# Shaping a helical minibinder to a DUF1499 protein

How can a small helical protein cover exposed greasy side chains while accommodating the positive charges beside them? That is the problem posed by this site on a DUF1499 domain-containing protein from Terrilactibacillus.

Target sequence, possibly one domain of the protein: MKENGQVDFGVNNGQLLPCSKWPNGVSTDHRDPNRRMVPLSYKEVSMDTANSYLQDVLSTIPKTTIKVNDGHYVHVEYKTPILNLPHDAEFYFDEDKKILQFRSVSRVGIADFGMNKRWLQAVYSRLLKKLTIHHINHEDGGSVG

Starting binder: DLPEELAREVREVKERVRKEYAALSPAARIRAFESEAIKAADRIVRRYRRENGDDEDDEDDWAAAAKLLEQSPEALEIGAEFAKAQQ

Modelled complex:
Amino acid sequence: MKENGQVDFGVNNGQLLPCSKWPNGVSTDHRDPNRRMVPLSYKEVSMDTANSYLQDVLSTIPKTTIKVNDGHYVHVEYKTPILNLPHDAEFYFDEDKKILQFRSVSRVGIADFGMNKRWLQAVYSRLLKKLTIHHINHEDGGSVG
Amino acid sequence: DLPEELAREVREVKERVRKEYAALSPAARIRAFESEAIKAADRIVRRYRRENGDDEDDEDDWAAAAKLLEQSPEALEIGAEFAKAQQ
Repeated sequence: MKENGQVDFGVNNGQLLPCSKWPNGVSTDHRDPNRRMVPLSYKEVSMDTANSYLQDVLSTIPKTTIKVNDGHYVHVEYKTPILNLPHDAEFYFDEDKKILQFRSVSRVGIADFGMNKRWLQAVYSRLLKKLTIHHINHEDGGSVG
Repeated sequence: DLPEELAREVREVKERVRKEYAALSPAARIRAFESEAIKAADRIVRRYRRENGDDEDDEDDWAAAAKLLEQSPEALEIGAEFAKAQQ
């Protein structure tokens, strides 16, 4: 849909836009393995349910605001607790693969000292917990043993 | 209990950042300080929950650590000191 202009945020050809060359971003598609994270599978629930769980998780994190949510793409702004430094996070639900891709980048500064990854890990952990609890509560046909 | 332990850890983080990141710009050191402070707060929260029989429930890593830091006079004061130094 959108095309060749360098846009800081968004999805192009089913992928979130790449992080800058500076060590101030982390994503599921990152070229550098040290700044790459594993996408989160949501195959056991609908995209709408997974999106709802993501919204719940984000609501528990201080200084976090959802800027855009169109169902399959979510743009979040968050600020750090002491210095109030702004960051942008993005979440993209890839329905073909039933995975959630994500990215977090610092708006200021050329080095993030692990801040983007730490924030994403907190979201990831809480979202995974919600998906796991949902699966347990709704897997009644799984008593095989 | 947690606030007092955090205050000690944040002072230690300040000293460590001053030494380990002395070659960095003031702005980069401020970022390093905050990142290390968050890690320290997270470790404190996790240890406290484990020691008091609380399993990890809703709030964990960032949320609990961030709330503790936002309410820490020591952390806020050190943050302000770094900000003044780069004016």

All structures and binding effects here are model predictions, and experiments might show otherwise. Every swap is in the binder, and each candidate is compared with its parent, the best design so far.

## Glycine for Ala28, serine for Asp61, glutamate for Leu76

What follows from glycine in place of Ala28, serine in place of Asp61 and glutamate in place of Leu76? Predicted binding is essentially unchanged, so the parent stays. Position 28 loosens against target Phe113, and the others lose marginal contacts. Gains elsewhere, including a salt bridge from binder Glu70 to target Lys63, may offset the losses.

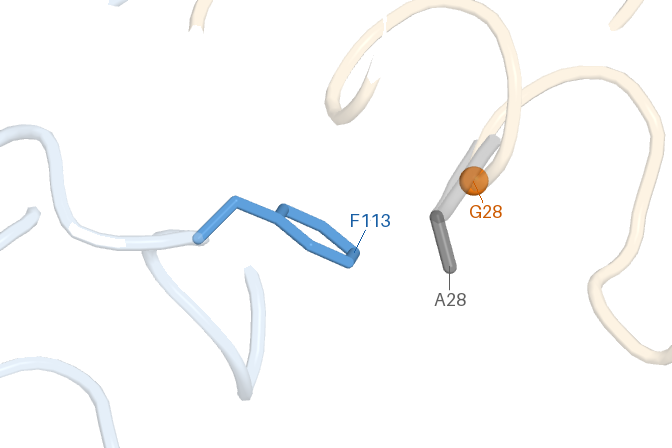
Glycine in place of Ala28 near target Phe113, with the old side chain gray, the new orange and the target blue. In every panel, a dashed line is a polar contact in that particular model; the text counts only contacts that most of the models share.

## Serine for Trp62

How does serine in place of Trp62, in helix 3, fare? Predicted binding is far weaker, with no reliable placement. The tryptophan lies against target Ile61, Tyr78, Pro81, Met115, Arg118 and Trp119, a surface that small, polar serine probably cannot cover.

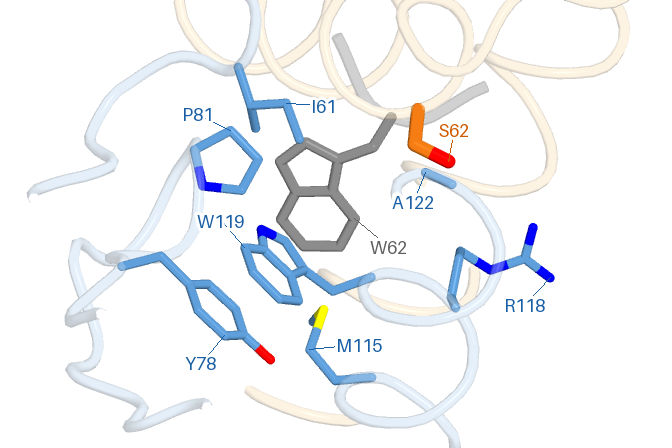
Serine in place of Trp62, overlaid on the parent's pose near target Tyr78, Met115 and Trp119.

## Phenylalanine for Ala37, arginine for Ala66, valine for Ala75

What about phenylalanine in place of Ala37, arginine in place of Ala66 and valine in place of Ala75? The candidate comes out far behind in the prediction, its position uncertain. Ala66 meets target Pro62 and Pro81, while Ala75 and, faintly, Ala37 meet target Ile82. Crowding is plausible, but no single swap can be blamed.

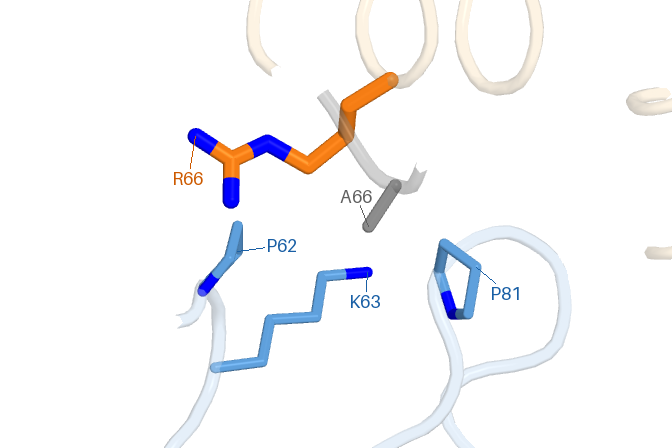
Arginine in place of Ala66, overlaid on the parent's pose near target Pro62, Lys63 and Pro81.

## Glycine for Ala32, glutamate for Asp57, serine for Ala75

What comes of glycine in place of Ala32, glutamate in place of Asp57 and serine in place of Ala75? The modelled interaction gets much weaker, and no dependable complex emerges. The alanines touch target Phe113 and Ile82, respectively, while Asp57 makes backbone hydrogen bonds with target Arg126 and Lys129. This candidate cannot separate the three effects.

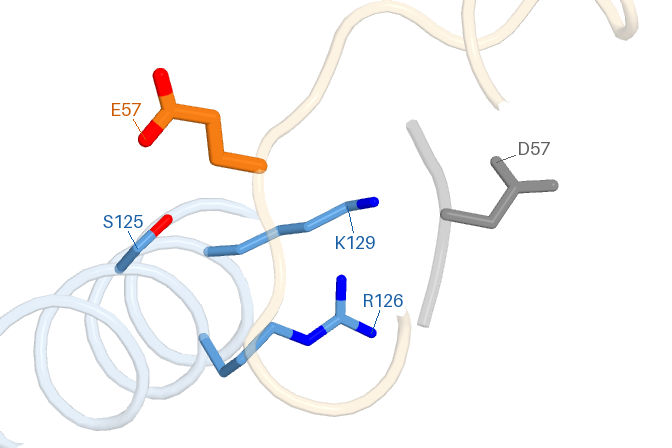
Glutamate in place of Asp57, overlaid on the parent's pose near target Arg126 and Lys129.

## Lysine for Arg31, aspartate for Glu56 and Glu70

What happens with lysine in place of Arg31 and aspartate in place of both Glu56 and Glu70? Predicted binding is greatly reduced, with docking unresolved. Arg31 contacts target Leu85, Val108 and Phe113; Glu56 reaches target Lys129; Glu70 meets target Lys63 and Pro81. Every charge is kept, so shape or reach probably matters.

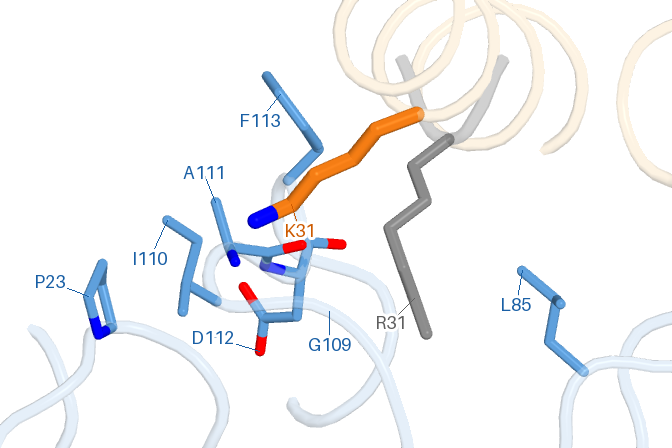
Lysine in place of Arg31, overlaid on the parent's pose near target Leu85 and Phe113.

## Glutamine for Glu34, arginine for Glu70, methionine for Ala75

How do glutamine in place of Glu34, arginine in place of Glu70 and methionine in place of Ala75 fare? Predicted binding is much weaker, without a trustworthy arrangement. Glu34 hydrogen-bonds to target Thr80 and the backbone of target Ile82 and Leu83. Glutamine could disturb that network, arginine could repel target Lys63, or methionine could crowd target Ile82.

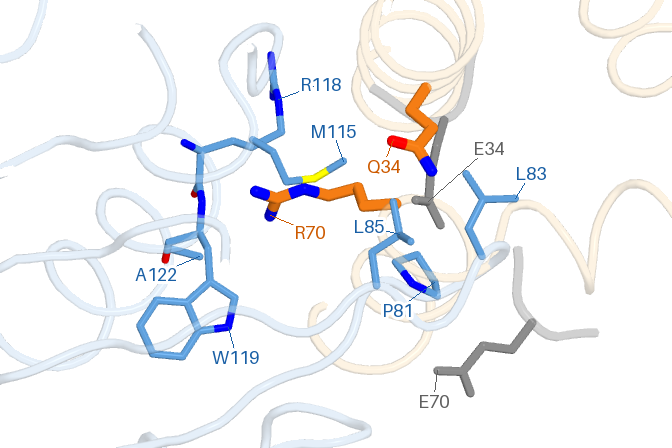
Glutamine in place of Glu34 and arginine in place of Glu70, overlaid on the parent's pose near target Pro81, Leu83 and Met115.

## Lysine for Arg31

What does lysine in place of Arg31 do alone? It falls far behind in the prediction, again without a reliable placement. Arginine's flat guanidinium group may suit both lying against target Phe113 and hydrogen-bonding to the target's Val108 backbone. This swap could account for the earlier triple's result.

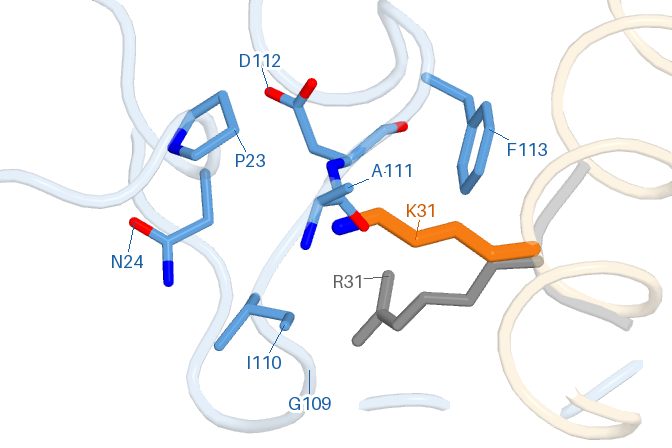
Lysine in place of Arg31, overlaid on the parent's pose near target Gly109 and Phe113.

## Glycine for Ala32

And glycine in place of Ala32 by itself? Predicted binding is sharply reduced, leaving the complex uncertain. Glycine removes the methyl group touching target Phe113 and may destabilize helix 2. This swap could explain the earlier candidate containing it.

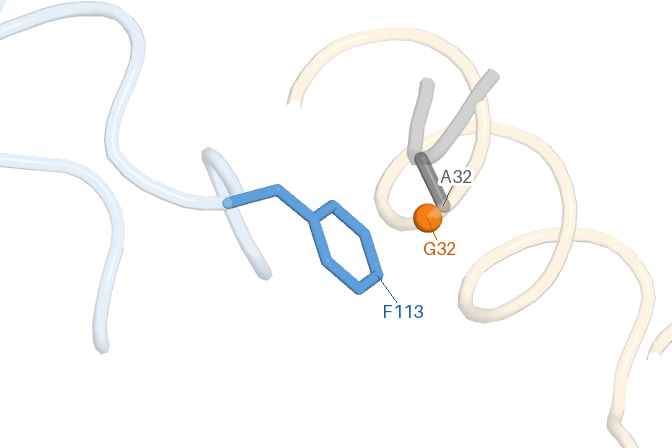
Glycine in place of Ala32, overlaid on the parent's pose near target Phe113.

## Methionine for Ala32

How does methionine in place of Ala32 compare? The modelled interaction gets far weaker, with no convincing fit. Since both smaller and larger residues lose, the space beside target Phe113 seems suited to a methyl group.

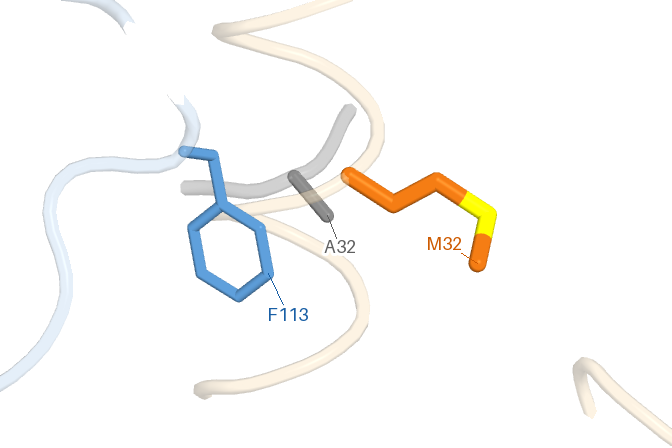
Methionine in place of Ala32, overlaid on the parent's pose near target Phe113.

## Glycine for Glu59

What follows from glycine in place of Glu59, in the loop before helix 3? Predicted binding is improved, and this candidate becomes the parent. Glutamate only grazes target Arg126, and glycine has no persistent contact, though binder Ser35 now reaches target Met115. The contacts explain little; a more flexible loop may let the helices settle.

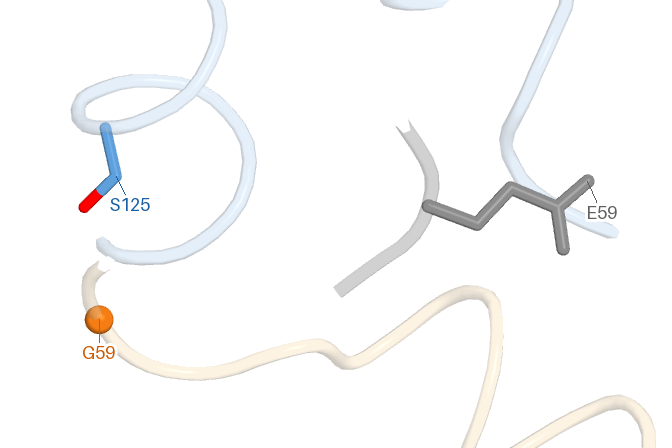
Glycine in place of Glu59 near target Ser125, with the parent overlaid on the new pose.

## Methionine for Ile30, alanine for Ser35, glutamate for Asp58

What about methionine in place of Ile30, alanine in place of Ser35 and glutamate in place of Asp58? Predicted binding is stronger, and all three carry forward. Met30 keeps the contact with target Leu83. Ala35 gives up a hydrogen bond to the target's Phe113 backbone but still meets that residue and Met115, nonpolar partners that may suit it. Glu58 only skims target Ser125, Arg126 and Lys129.

Elsewhere, binder Phe82 gains target Met1, Leu83 and Leu85, while binder Ala28 loses its contact. The credit belongs to the combination.

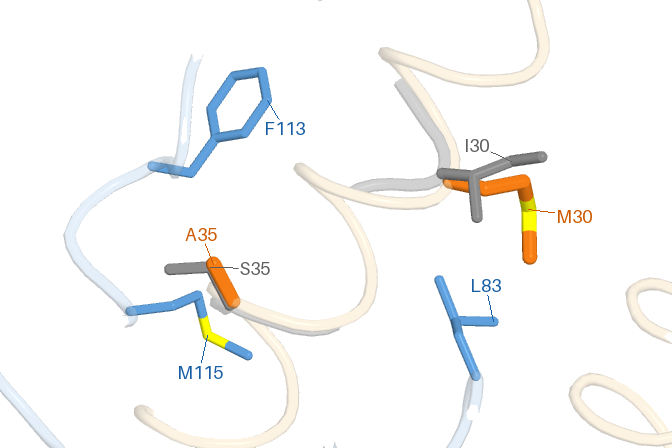
Alanine in place of Ser35 and methionine in place of Ile30, near target Leu83, Phe113 and Met115.

## Alanine for Asp42, valine for Ala63, arginine for Ala80

What comes of alanine in place of Asp42, valine in place of Ala63 and arginine in place of Ala80? Predicted binding is about unchanged, and the parent is kept. Positions 42 and 80 make no lasting target contact before or after. Valine retains target Ile61 and adds Arg126, but binder Phe82 loses its contacts, perhaps cancelling any gain.

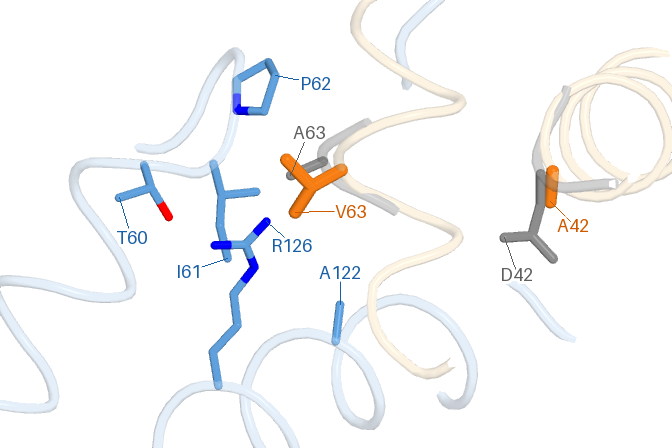
Valine in place of Ala63 and alanine in place of Asp42, with target Ile61 and Arg126.

## Arginine for Ala35, serine for Ala75 and Phe82

What happens with arginine in place of Ala35 and serine in place of both Ala75 and Phe82? The candidate comes out far behind in the prediction and docks differently. All three positions lose their nonpolar target partners, including Phe113, Ile82 and Leu85. Polar replacements probably suit these surfaces poorly, though individual effects are unknown.

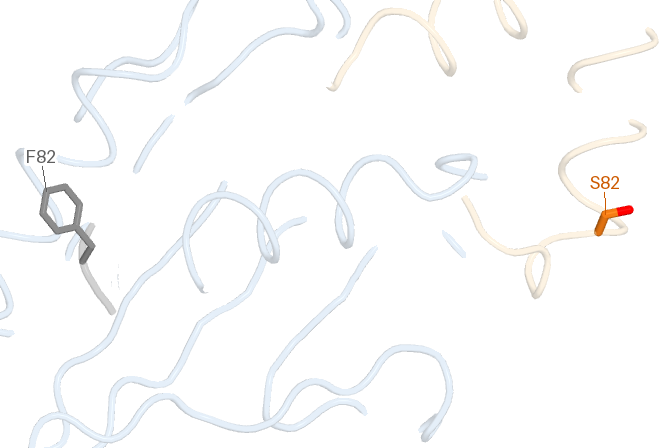
Serine in place of Phe82, with the parent overlaid on the new pose and no target residue close enough to draw.

## Threonine for Glu34, glutamine for Ala37, aspartate for Glu70

How do threonine in place of Glu34, glutamine in place of Ala37 and aspartate in place of Glu70 fare? Predicted binding is much reduced, with no settled orientation. Threonine may be unable to reproduce glutamate's hydrogen bonds, but added bulk near target Ile82 or shorter reach toward target Lys63 could also contribute.

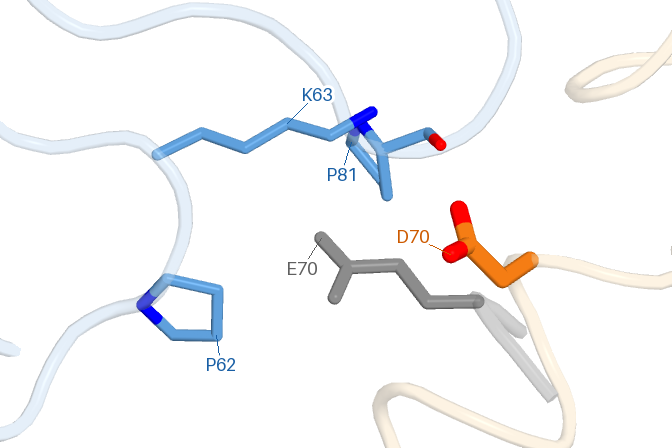
Aspartate in place of Glu70, overlaid on the parent's pose near target Pro62, Lys63 and Pro81.

## Valine for Ala63

What does valine in place of Ala63 do alone? Predicted binding is effectively unchanged, so the parent stands. Valine again touches target Ile61 and Arg126, while binder Phe82 loses target Met1. There seems to be room here, but little reward for filling it.

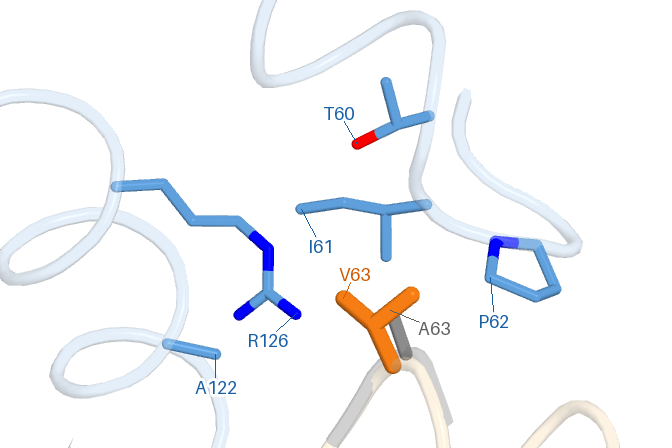
Valine in place of Ala63 near target Ile61 and Arg126.

## Valine for Ile38

And valine in place of Ile38, in helix 2? The modelled interaction gets far weaker, and the binder sits differently. Isoleucine spans target Pro81 and Met115, whereas valine holds no steady contact. Its one missing carbon may leave a costly gap.

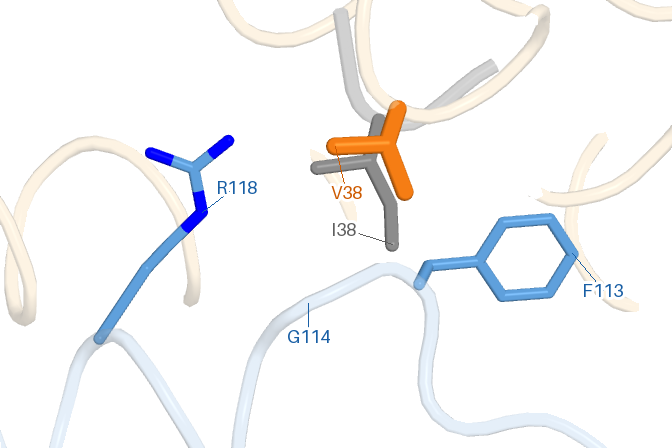
Valine in place of Ile38 near target Phe113, Gly114 and Arg118, with the parent overlaid on the new pose.

## Tryptophan for Phe33, arginine for Glu34, alanine for Phe82

What follows from tryptophan in place of Phe33, arginine in place of Glu34 and alanine in place of Phe82? Predicted binding is far weaker, in a different pose. Position 33 leaves target Ile82 for Ile136, Asn137 and Val144. Arg34 loses the hydrogen-bond network, and Ala82 merely brushes target Leu85 and Val108. The charge reversal is a plausible but unisolated cause.

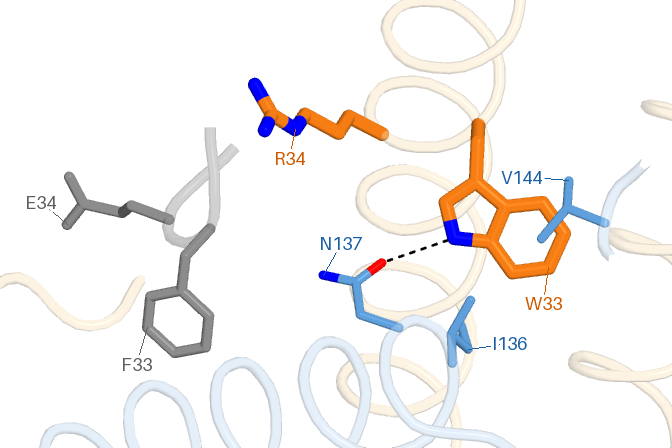
Arginine in place of Glu34 and tryptophan in place of Phe33, with target Ile136, Asn137 and Val144 and the parent overlaid on the new pose.

## What the predictions favor

The best design carries Met30, Ala35, Glu58 and Gly59. Its predicted binding is far stronger than the starting binder's, with a confidently modelled interface.

Final binder: DLPEELAREVREVKERVRKEYAALSPAARMRAFEAEAIKAADRIVRRYRRENGDDEDEGDDWAAAAKLLEQSPEALEIGAEFAKAQQ

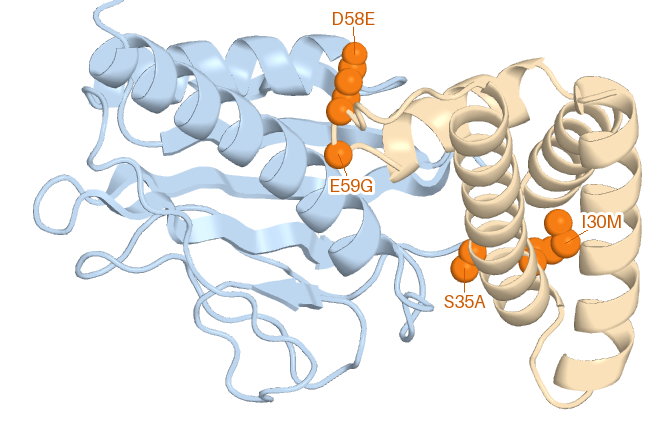
The final complex, with the target pale blue, the binder pale orange and changed side chains as orange spheres.

The predictions favor close nonpolar fit from helices 2 and 3. Single swaps support a large aromatic at binder position 62, isoleucine at 38 against target Pro81 and Met115, and arginine at 31 and alanine at 32 against target Phe113.

Combined swaps suggest, less firmly, keeping binder Glu34 for hydrogen bonding, Glu70 near target Lys63, small residues at 35, 37, 66 and 75, and Phe82 over target Leu83 and Leu85. Glycine suits binder position 59, and 63 accepts alanine or valine.

The changes to avoid are shrinking binder Trp62 or Ile38, resizing Ala32, and assuming that lysine can stand in for Arg31 because its charge matches.